Researcher: The target is acetoacetate decarboxylase: MAVIVRKWFGLGRLPADLRCQVEAEGLIYLAEYVAVTRRFTGVIPGLRASHSIASYVGALAFTEQRVLGTLSMVPKLAGRVVDARWDGPQAGAATAEISPTGLQLDLDVADVDPKFSGQLALHFKATIGEDVLSRLPRRSLAFDVPAEYVNLAVGVTYSP

The starting nanobody, numbered sequentially, is: QVQLQESGGGLVQAGGSLRLSCAASGSISDIIAMGWYRQAPGKEREFVAGIFVVGITFYADSVKGRFTISRDNAKNTVYLQMNSLKPEDTAVYYCAVKTGAYGPIFDQSTDSVDYWGQGTQVTVSS

This is the structural model for those sequences.
Amino acid sequence: MAVIVRKWFGLGRLPADLRCQVEAEGLIYLAEYVAVTRRFTGVIPGLRASHSIASYVGALAFTEQRVLGTLSMVPKLAGRVVDARWDGPQAGAATAEISPTGLQLDLDVADVDPKFSGQLALHFKATIGEDVLSRLPRRSLAFDVPAEYVNLAVGVTYSP
Amino acid sequence: QVQLQESGGGLVQAGGSLRLSCAASGSISDIIAMGWYRQAPGKEREFVAGIFVVGITFYADSVKGRFTISRDNAKNTVYLQMNSLKPEDTAVYYCAVKTGAYGPIFDQSTDSVDYWGQGTQVTVSS
Repeated sequence: MAVIVRKWFGLGRLPADLRCQVEAEGLIYLAEYVAVTRRFTGVIPGLRASHSIASYVGALAFTEQRVLGTLSMVPKLAGRVVDARWDGPQAGAATAEISPTGLQLDLDVADVDPKFSGQLALHFKATIGEDVLSRLPRRSLAFDVPAEYVNLAVGVTYSP
Repeated sequence: QVQLQESGGGLVQAGGSLRLSCAASGSISDIIAMGWYRQAPGKEREFVAGIFVVGITFYADSVKGRFTISRDNAKNTVYLQMNSLKPEDTAVYYCAVKTGAYGPIFDQSTDSVDYWGQGTQVTVSS
């Protein structure tokens, strides 16, 4: 059936080290091979976009400690774009909303780096049952993100 | 190198259906996604639907619920089933392939596409 060559096997999965970490933290939910829609309007070094829409494959995990979201990027198989503790200060440049349809990340990128401007959104499309949602410490988070996560999420096309 | 062979276009009345096919050959082990774009006269080429090699699909908002993309991995062939066709679906439809490269898997502009087919005309009469 699947003639998927082995070099793509990890695309959409958590890397082994992250998989071990989330299991040790008390895994509540894991979705691999998640469709992720990225919307971006703005300017960062190397990229200017207006209503840019891109599609990624990624993974989404909830543990007893944190929310973790990754995008698979070739040649890197997965990179973190969401990594936020439930018990964090609930302040920062990014907000995440968890719902039955997945995780919606929204970010004013000017609040990450003064050289950035615009709005970045990621939607991790997942069906999340009420049995999972009821186990989460919260469904709305606010947190800081490093600039590196913005670069990963926009797939930095360096300025020529 | 990847070669793409498209088929299935034609003339159909509004409300009708067509099925497009695109067979890939050559260096097919590098393909990570296949899909369809379309270009109406006087307009830029736009994304229609894509399928990731692991089976995940994504669609432009304008075709959701009407078009279905699928893939036969044994034949390296992607299909676009187009139902409830409208005159605004009239365009040349291009098969598109993304191979293992940096960046997003599909940008809904054309910049992420590594190989294009020659196109097949779909005409929907009112």

Modeller: All structures and binding effects here are computed predictions, not measurements.

Researcher: Would p.Ile56Val leave the nanobody binding any differently?

Modeller: Yes, more strongly by prediction, making this the best design so far. In CDR2, valine keeps isoleucine's contacts with target Tyr33, Ala35 and Val57. The smaller branched side chain may simply fit more comfortably.

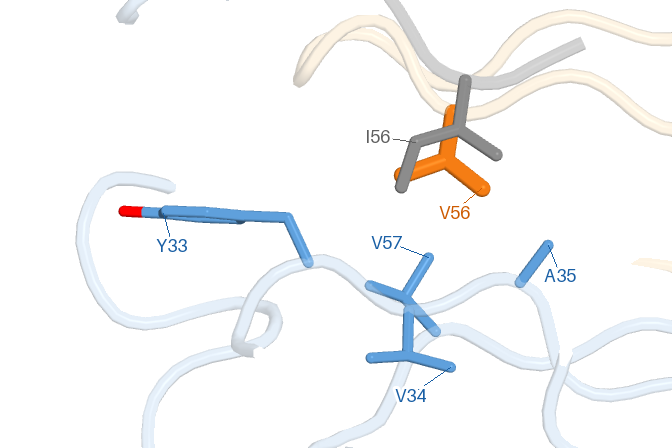
Substitution p.Ile56Val, old side chain gray and new orange, with target Tyr33, Ala35 and Val57 in blue. These views use one predicted model apiece and draw its polar contacts as dashes; the text follows the consensus of the predictions, so the two can differ.

Researcher: If p.Ile32Leu + p.Tyr102Arg + p.Gln108Asp were added, would binding remain the same?

Modeller: No, predicted binding increases, and all three carry forward. CDR1 position 32 stays against target Trp8, while CDR3 position 102 grazes target Met73 instead of Pro75. Binder Asp108 keeps the backbone pairing with target Ile53, adding another hydrogen bond to that backbone and packing against target Ser52. No single substitution can take the credit.

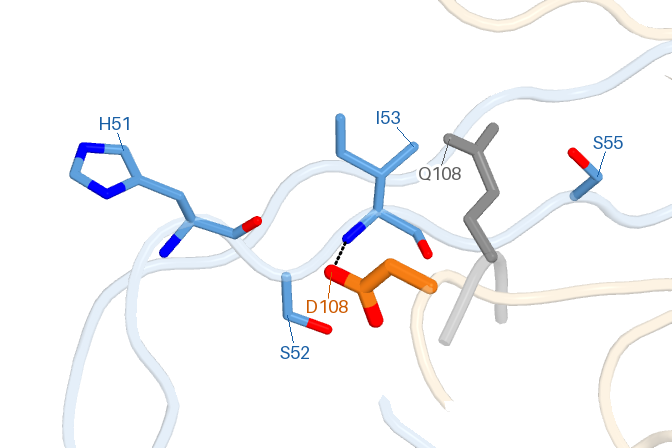
Substitution p.Gln108Asp beside target Ser52 and Ile53.

Researcher: Tell me plainly whether p.Val54Gly helps or harms binding.

Modeller: Neither, really, in the prediction, so valine stays. CDR2 loses this contact with target Tyr33, and binder Ile31 loses its backbone hydrogen bond to target Trp8. A new backbone bond between binder Gly103 and target Met73 may compensate.

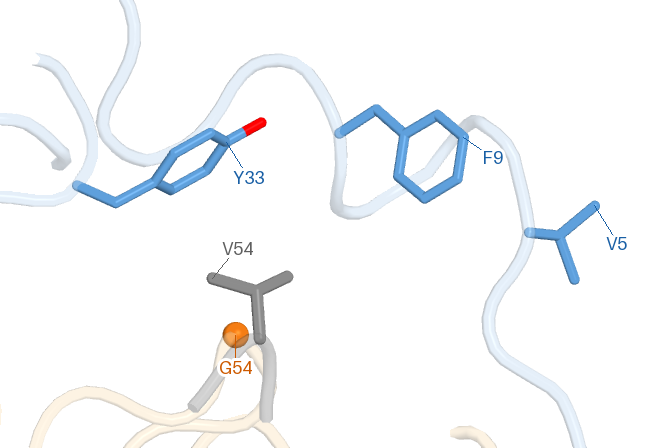
Substitution p.Val54Gly with target Val5, Phe9 and Tyr33.

Researcher: With p.Phe58Asp + p.Arg102Lys, would the complex be more or less stable?

Modeller: Far less stable, as modelled. The CDR2 phenylalanine lies against target Ala35, Ser55 and Tyr56. Aspartate hydrogen-bonds to target Thr37 and Ser55 and forms a salt bridge with Lys125, while binder position 102 still just brushes target Met73. Polar bonds probably cannot repay the lost ring packing, though the substitutions are not separated here.

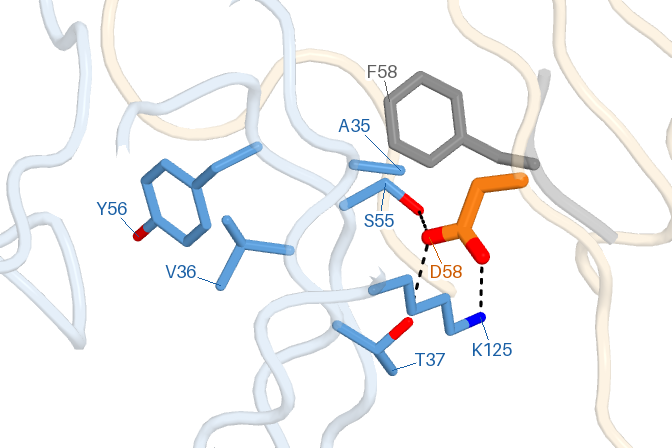
Substitution p.Phe58Asp with target Thr37, Ser55, Tyr56 and Lys125.

Researcher: Would p.Ile31Leu + p.Ile105Glu + p.Asp107Thr bind any differently from the best design so far?

Modeller: Yes, far more weakly by prediction, with no reliable binding arrangement. Beforehand, binder Ile31 hydrogen-bonds to target Trp8, binder Asp107 touches target Ala54, and binder Ile105 pairs backbones with target Ser55 while lying against Tyr56. Burying a charge at 105 is a plausible cause, but unproven.

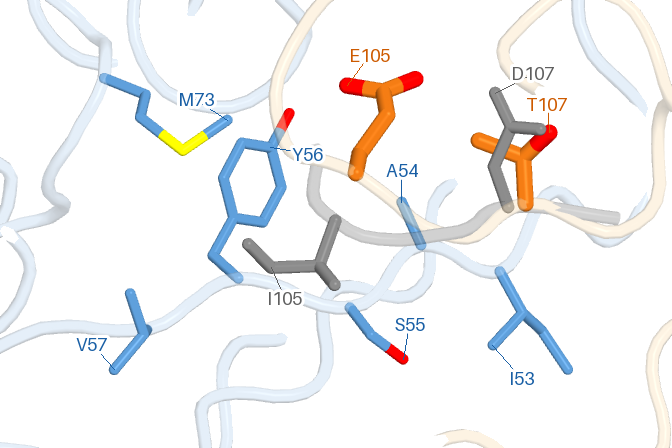
Substitutions p.Ile105Glu + p.Asp107Thr laid onto the earlier pose, with target Ala54, Ser55 and Tyr56.

Researcher: If p.Gly100Ser + p.Ile105Leu were the only difference, would binding remain the same?

Modeller: No, it is predicted to increase, and this becomes the best design so far. Binder position 100 has no lasting contact either way. Leucine keeps the backbone bond to target Ser55 but packs against Val57 rather than Ser55 and Tyr56. Binder Asp30, Phe52 and Phe106 gain contacts with target Trp8, Tyr33 and Ser55, respectively. Leucine's shape may seat CDR3 better, although serine could contribute indirectly.

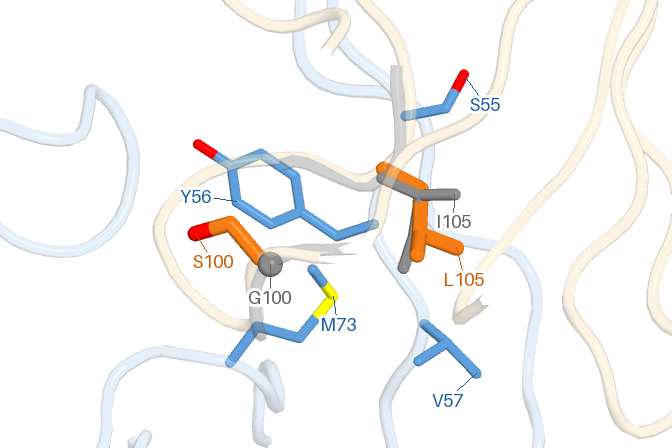
Substitutions p.Gly100Ser + p.Ile105Leu with target Ser55, Tyr56 and Val57.

Researcher: On this new background, does p.Val54Gly help or harm?

Modeller: Again neither, by prediction, and valine is retained. Glycine gives up target Tyr33 and only skims Ala2 and Ile4, suggesting that valine's packing contributes little overall.

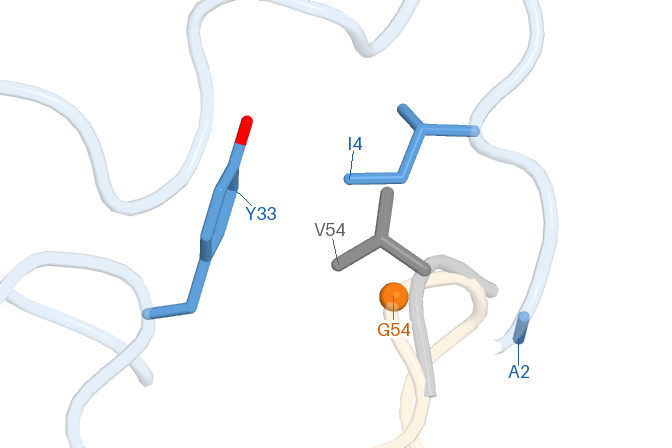
Substitution p.Val54Gly with target Ala2, Ile4 and Tyr33.

Researcher: Would p.Pro104Glu + p.Phe106Tyr make the complex more or less stable?

Modeller: Much less stable in the prediction, which finds no convincing placement. Binder Pro104 normally rests on target Ala54 and Tyr56, and binder Phe106 pairs backbones with target Ser55. Replacing rigid proline with flexible, charged glutamate may unsettle this stretch, but tyrosine's added hydroxyl could also matter.

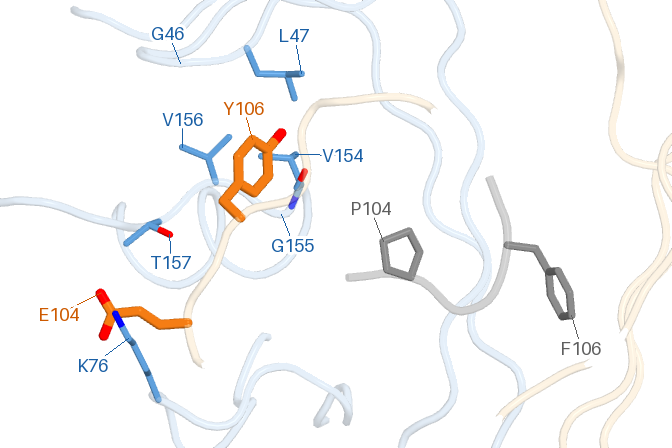
Substitutions p.Pro104Glu + p.Phe106Tyr laid onto the earlier pose, with target Leu47, Lys76 and Val154 to Thr157.

Researcher: Would p.Phe52Leu + p.Asp107Glu change how the nanobody binds?

Modeller: Yes, it is expected to bind more weakly. In CDR2, Phe52 spans target Leu11, Tyr33 and Val57, whereas leucine reaches only Val57. Binder position 107 touches target Ala54 with either acid, so reduced hydrophobic coverage seems the likelier explanation.

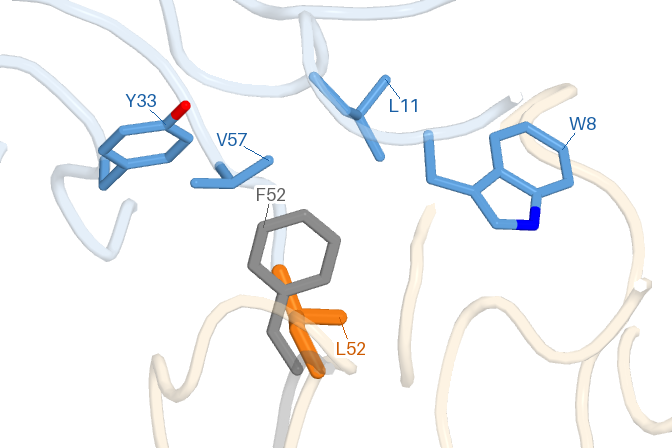
Substitution p.Phe52Leu with target Leu11, Tyr33 and Val57.

Researcher: With p.Phe58Leu alone, would binding remain the same?

Modeller: No, predicted binding falls sharply. Leucine still meets target Ala35 and Ser55 but misses Tyr56, and binder Asp30, Phe52 and Phe106 lose contacts too. Being hydrophobic is apparently not enough here; the ring's reach and flat shape seem to matter.

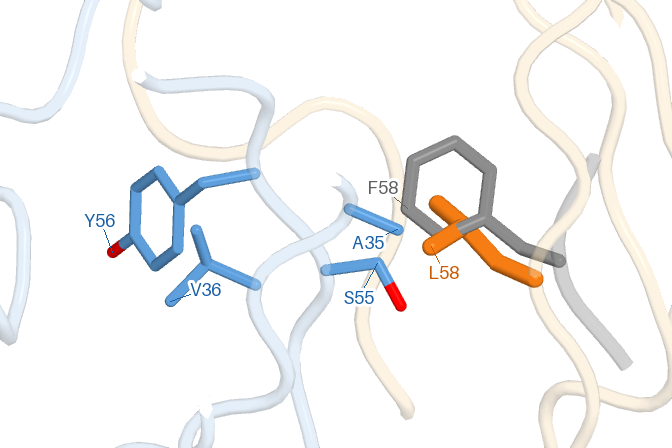
Substitution p.Phe58Leu with target Ala35, Ser55 and Tyr56.

Researcher: Tell me plainly whether p.Ile28Pro + p.Leu32Val + p.Pro104Val helps or harms.

Modeller: It harms predicted binding. CDR1 position 28, previously without steady contact, now grazes target Ile4. Binder Val32 keeps target Trp8 and adds Met73, and binder Val104 covers target Ala54 and Tyr56 as proline does. The losses fall elsewhere, at binder Asp30, Phe52 and Phe106, perhaps because adding and removing prolines reshapes the loops.

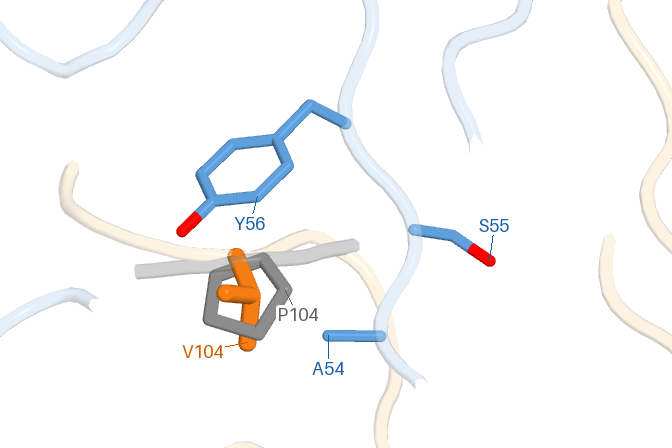
Substitution p.Pro104Val with target Ala54, Ser55 and Tyr56.

Researcher: If p.Phe58Tyr + p.Phe106Val went in, would the complex be more or less stable?

Modeller: Far less stable, as computed. Binder Tyr58 keeps target Ser55 but loses Ala35 and Tyr56. Binder Val106 retains the backbone bond to target Ser55 without phenylalanine's packing, and binder Phe52 leaves target Leu11 and Tyr33. The hydroxyl may fit poorly, though either substitution could be responsible.

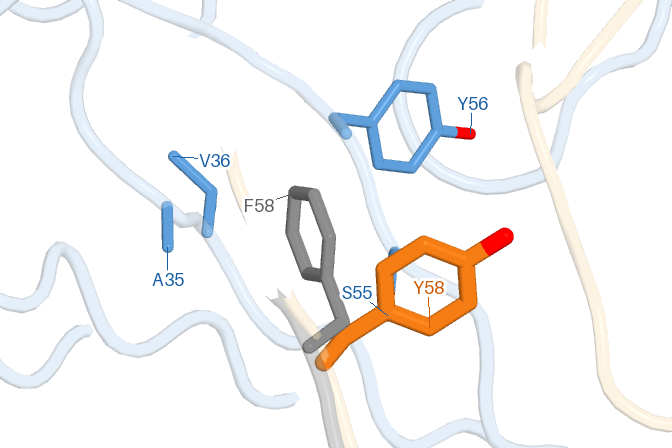
Substitution p.Phe58Tyr with target Ala35, Ser55 and Tyr56.

Researcher: Would the p.Leu105Arg variant bind any differently?

Modeller: Yes, far more weakly by prediction. The nanobody shifts, and its position 105 loses both the backbone bond to target Ser55 and the packing against Val57. Arginine lies instead against target Ala54 and Tyr56, near the similarly positive Arg38. Repulsion and lost hydrophobic fit probably both contribute.

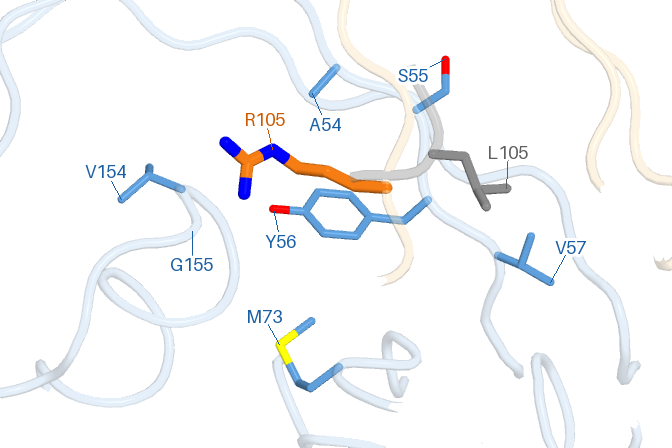
Substitution p.Leu105Arg with target Ala54 to Val57.

Researcher: Would binding remain the same with p.Ile31Met + p.Pro104Tyr + p.Phe106Leu?

Modeller: No, predicted binding drops greatly, and no dependable pose emerges. The original residues hold target Trp8 from CDR1 and target Ala54 to Tyr56 from CDR3. Bulky tyrosine might crowd that strand, but there are no trustworthy new contacts to show why this variant suffers.

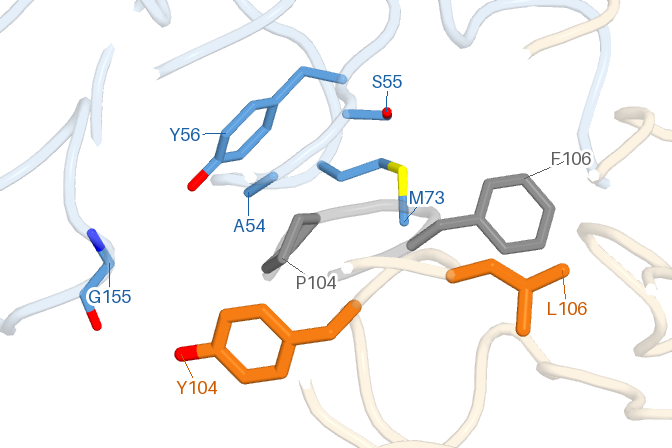
Substitutions p.Pro104Tyr + p.Phe106Leu laid onto the earlier pose, with target Ala54, Ser55 and Tyr56.

Researcher: Does p.Arg102Val help or harm binding?

Modeller: Neither, really, as modelled, so arginine stays. It has no persistent contact in the best design so far, and valine only brushes target Val74 and Pro75. This position appears peripheral enough to tolerate very different chemistry.

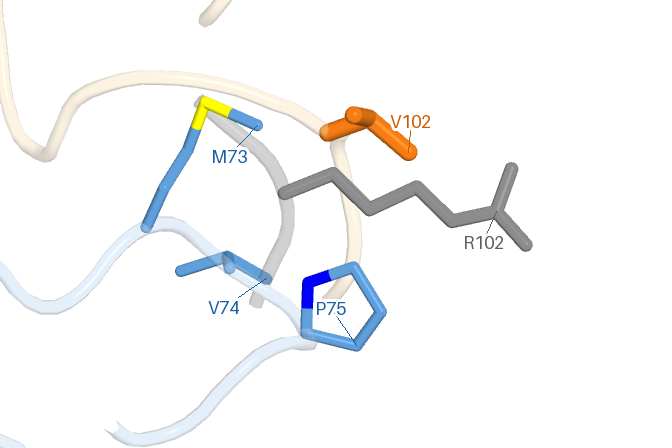
Substitution p.Arg102Val with target Met73, Val74 and Pro75.

Researcher: Would p.Phe52Ile + p.Gly103Tyr + p.Phe106Val give a more or less stable complex?

Modeller: Much less stable by prediction, and the nanobody cannot be placed with confidence. This variant removes the rings lying against target Leu11, Tyr33, Val57 and Ser55. It also adds bulk where binder Gly103 skims target Tyr56 and Met73. Lost packing and crowding are both plausible causes.

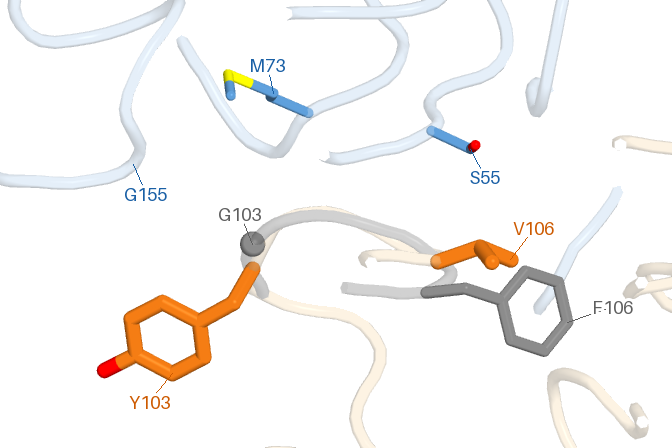
Substitutions p.Gly103Tyr + p.Phe106Val with target Ser55, Met73 and Gly155.

Researcher: Would p.Leu32Ile + p.Leu105Ile + p.Asp108Leu leave binding any different?

Modeller: Yes, it is predicted to be far weaker, with a shifted pose. Binder Ile32 still meets target Trp8, and binder Leu108 keeps the backbone bond to target Ile53 and adds packing there. Binder Ile105 moves from target Val57 to Tyr56 and loses the Ser55 bond. Earlier designs make that bond with both isoleucines present, so Leu108 or the combination may be responsible.

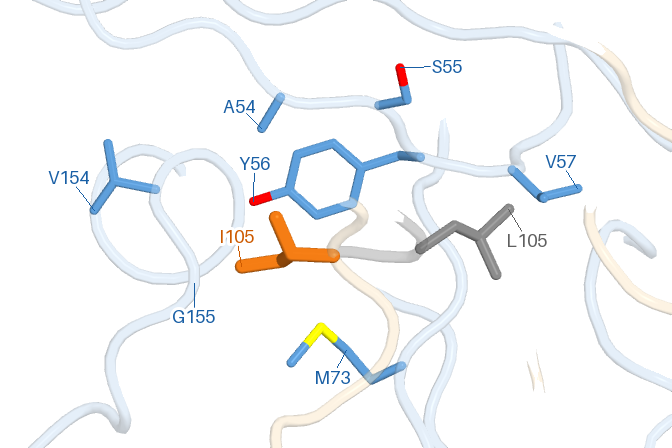
Substitution p.Leu105Ile with target Ser55, Tyr56 and Val57.

Researcher: Which design is best overall?

Modeller: The one carrying p.Ile32Leu + p.Ile56Val + p.Gly100Ser + p.Tyr102Arg + p.Ile105Leu + p.Gln108Asp. It has a confidently modelled interface and is predicted to bind far better than the start. Its sequence is: QVQLQESGGGLVQAGGSLRLSCAASGSISDILAMGWYRQAPGKEREFVAGIFVVGVTFYADSVKGRFTISRDNAKNTVYLQMNSLKPEDTAVYYCAVKTSARGPLFDDSTDSVDYWGQGTQVTVSS

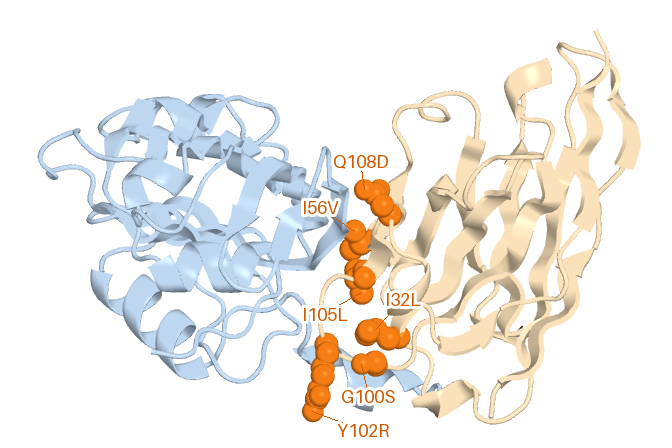
The final complex, target pale blue and binder pale orange, with side chains that differ from the start as orange spheres.

Researcher: What does this target want from a binder?

Modeller: The predictions favor a CDR3 that pairs with the target's strand, with binder backbones at 105 and 106 bonding to target Ser55, and at 108 to target Ile53. The preferred binder side chains there are Pro104, Leu105, Phe106 and Asp108, though most of that evidence comes from combined substitutions.

Alongside, they favor hydrophobic cover from CDR2: Phe58 over target Ala35, Ser55 and Tyr56, binder Phe52 over target Leu11, Tyr33 and Val57, and a compact valine at 56. Binder residues 30 to 32 hold target Trp8, and binder Asp30 and Asp61 form salt bridges with target Lys7 and Arg39, respectively.

They argue against charge at binder position 105, against replacing its Phe58 and, less certainly, against shrinking its Phe52 or disturbing its Gly103, Pro104 and Phe106. Binder positions 54 and 102 appear to leave room for variation.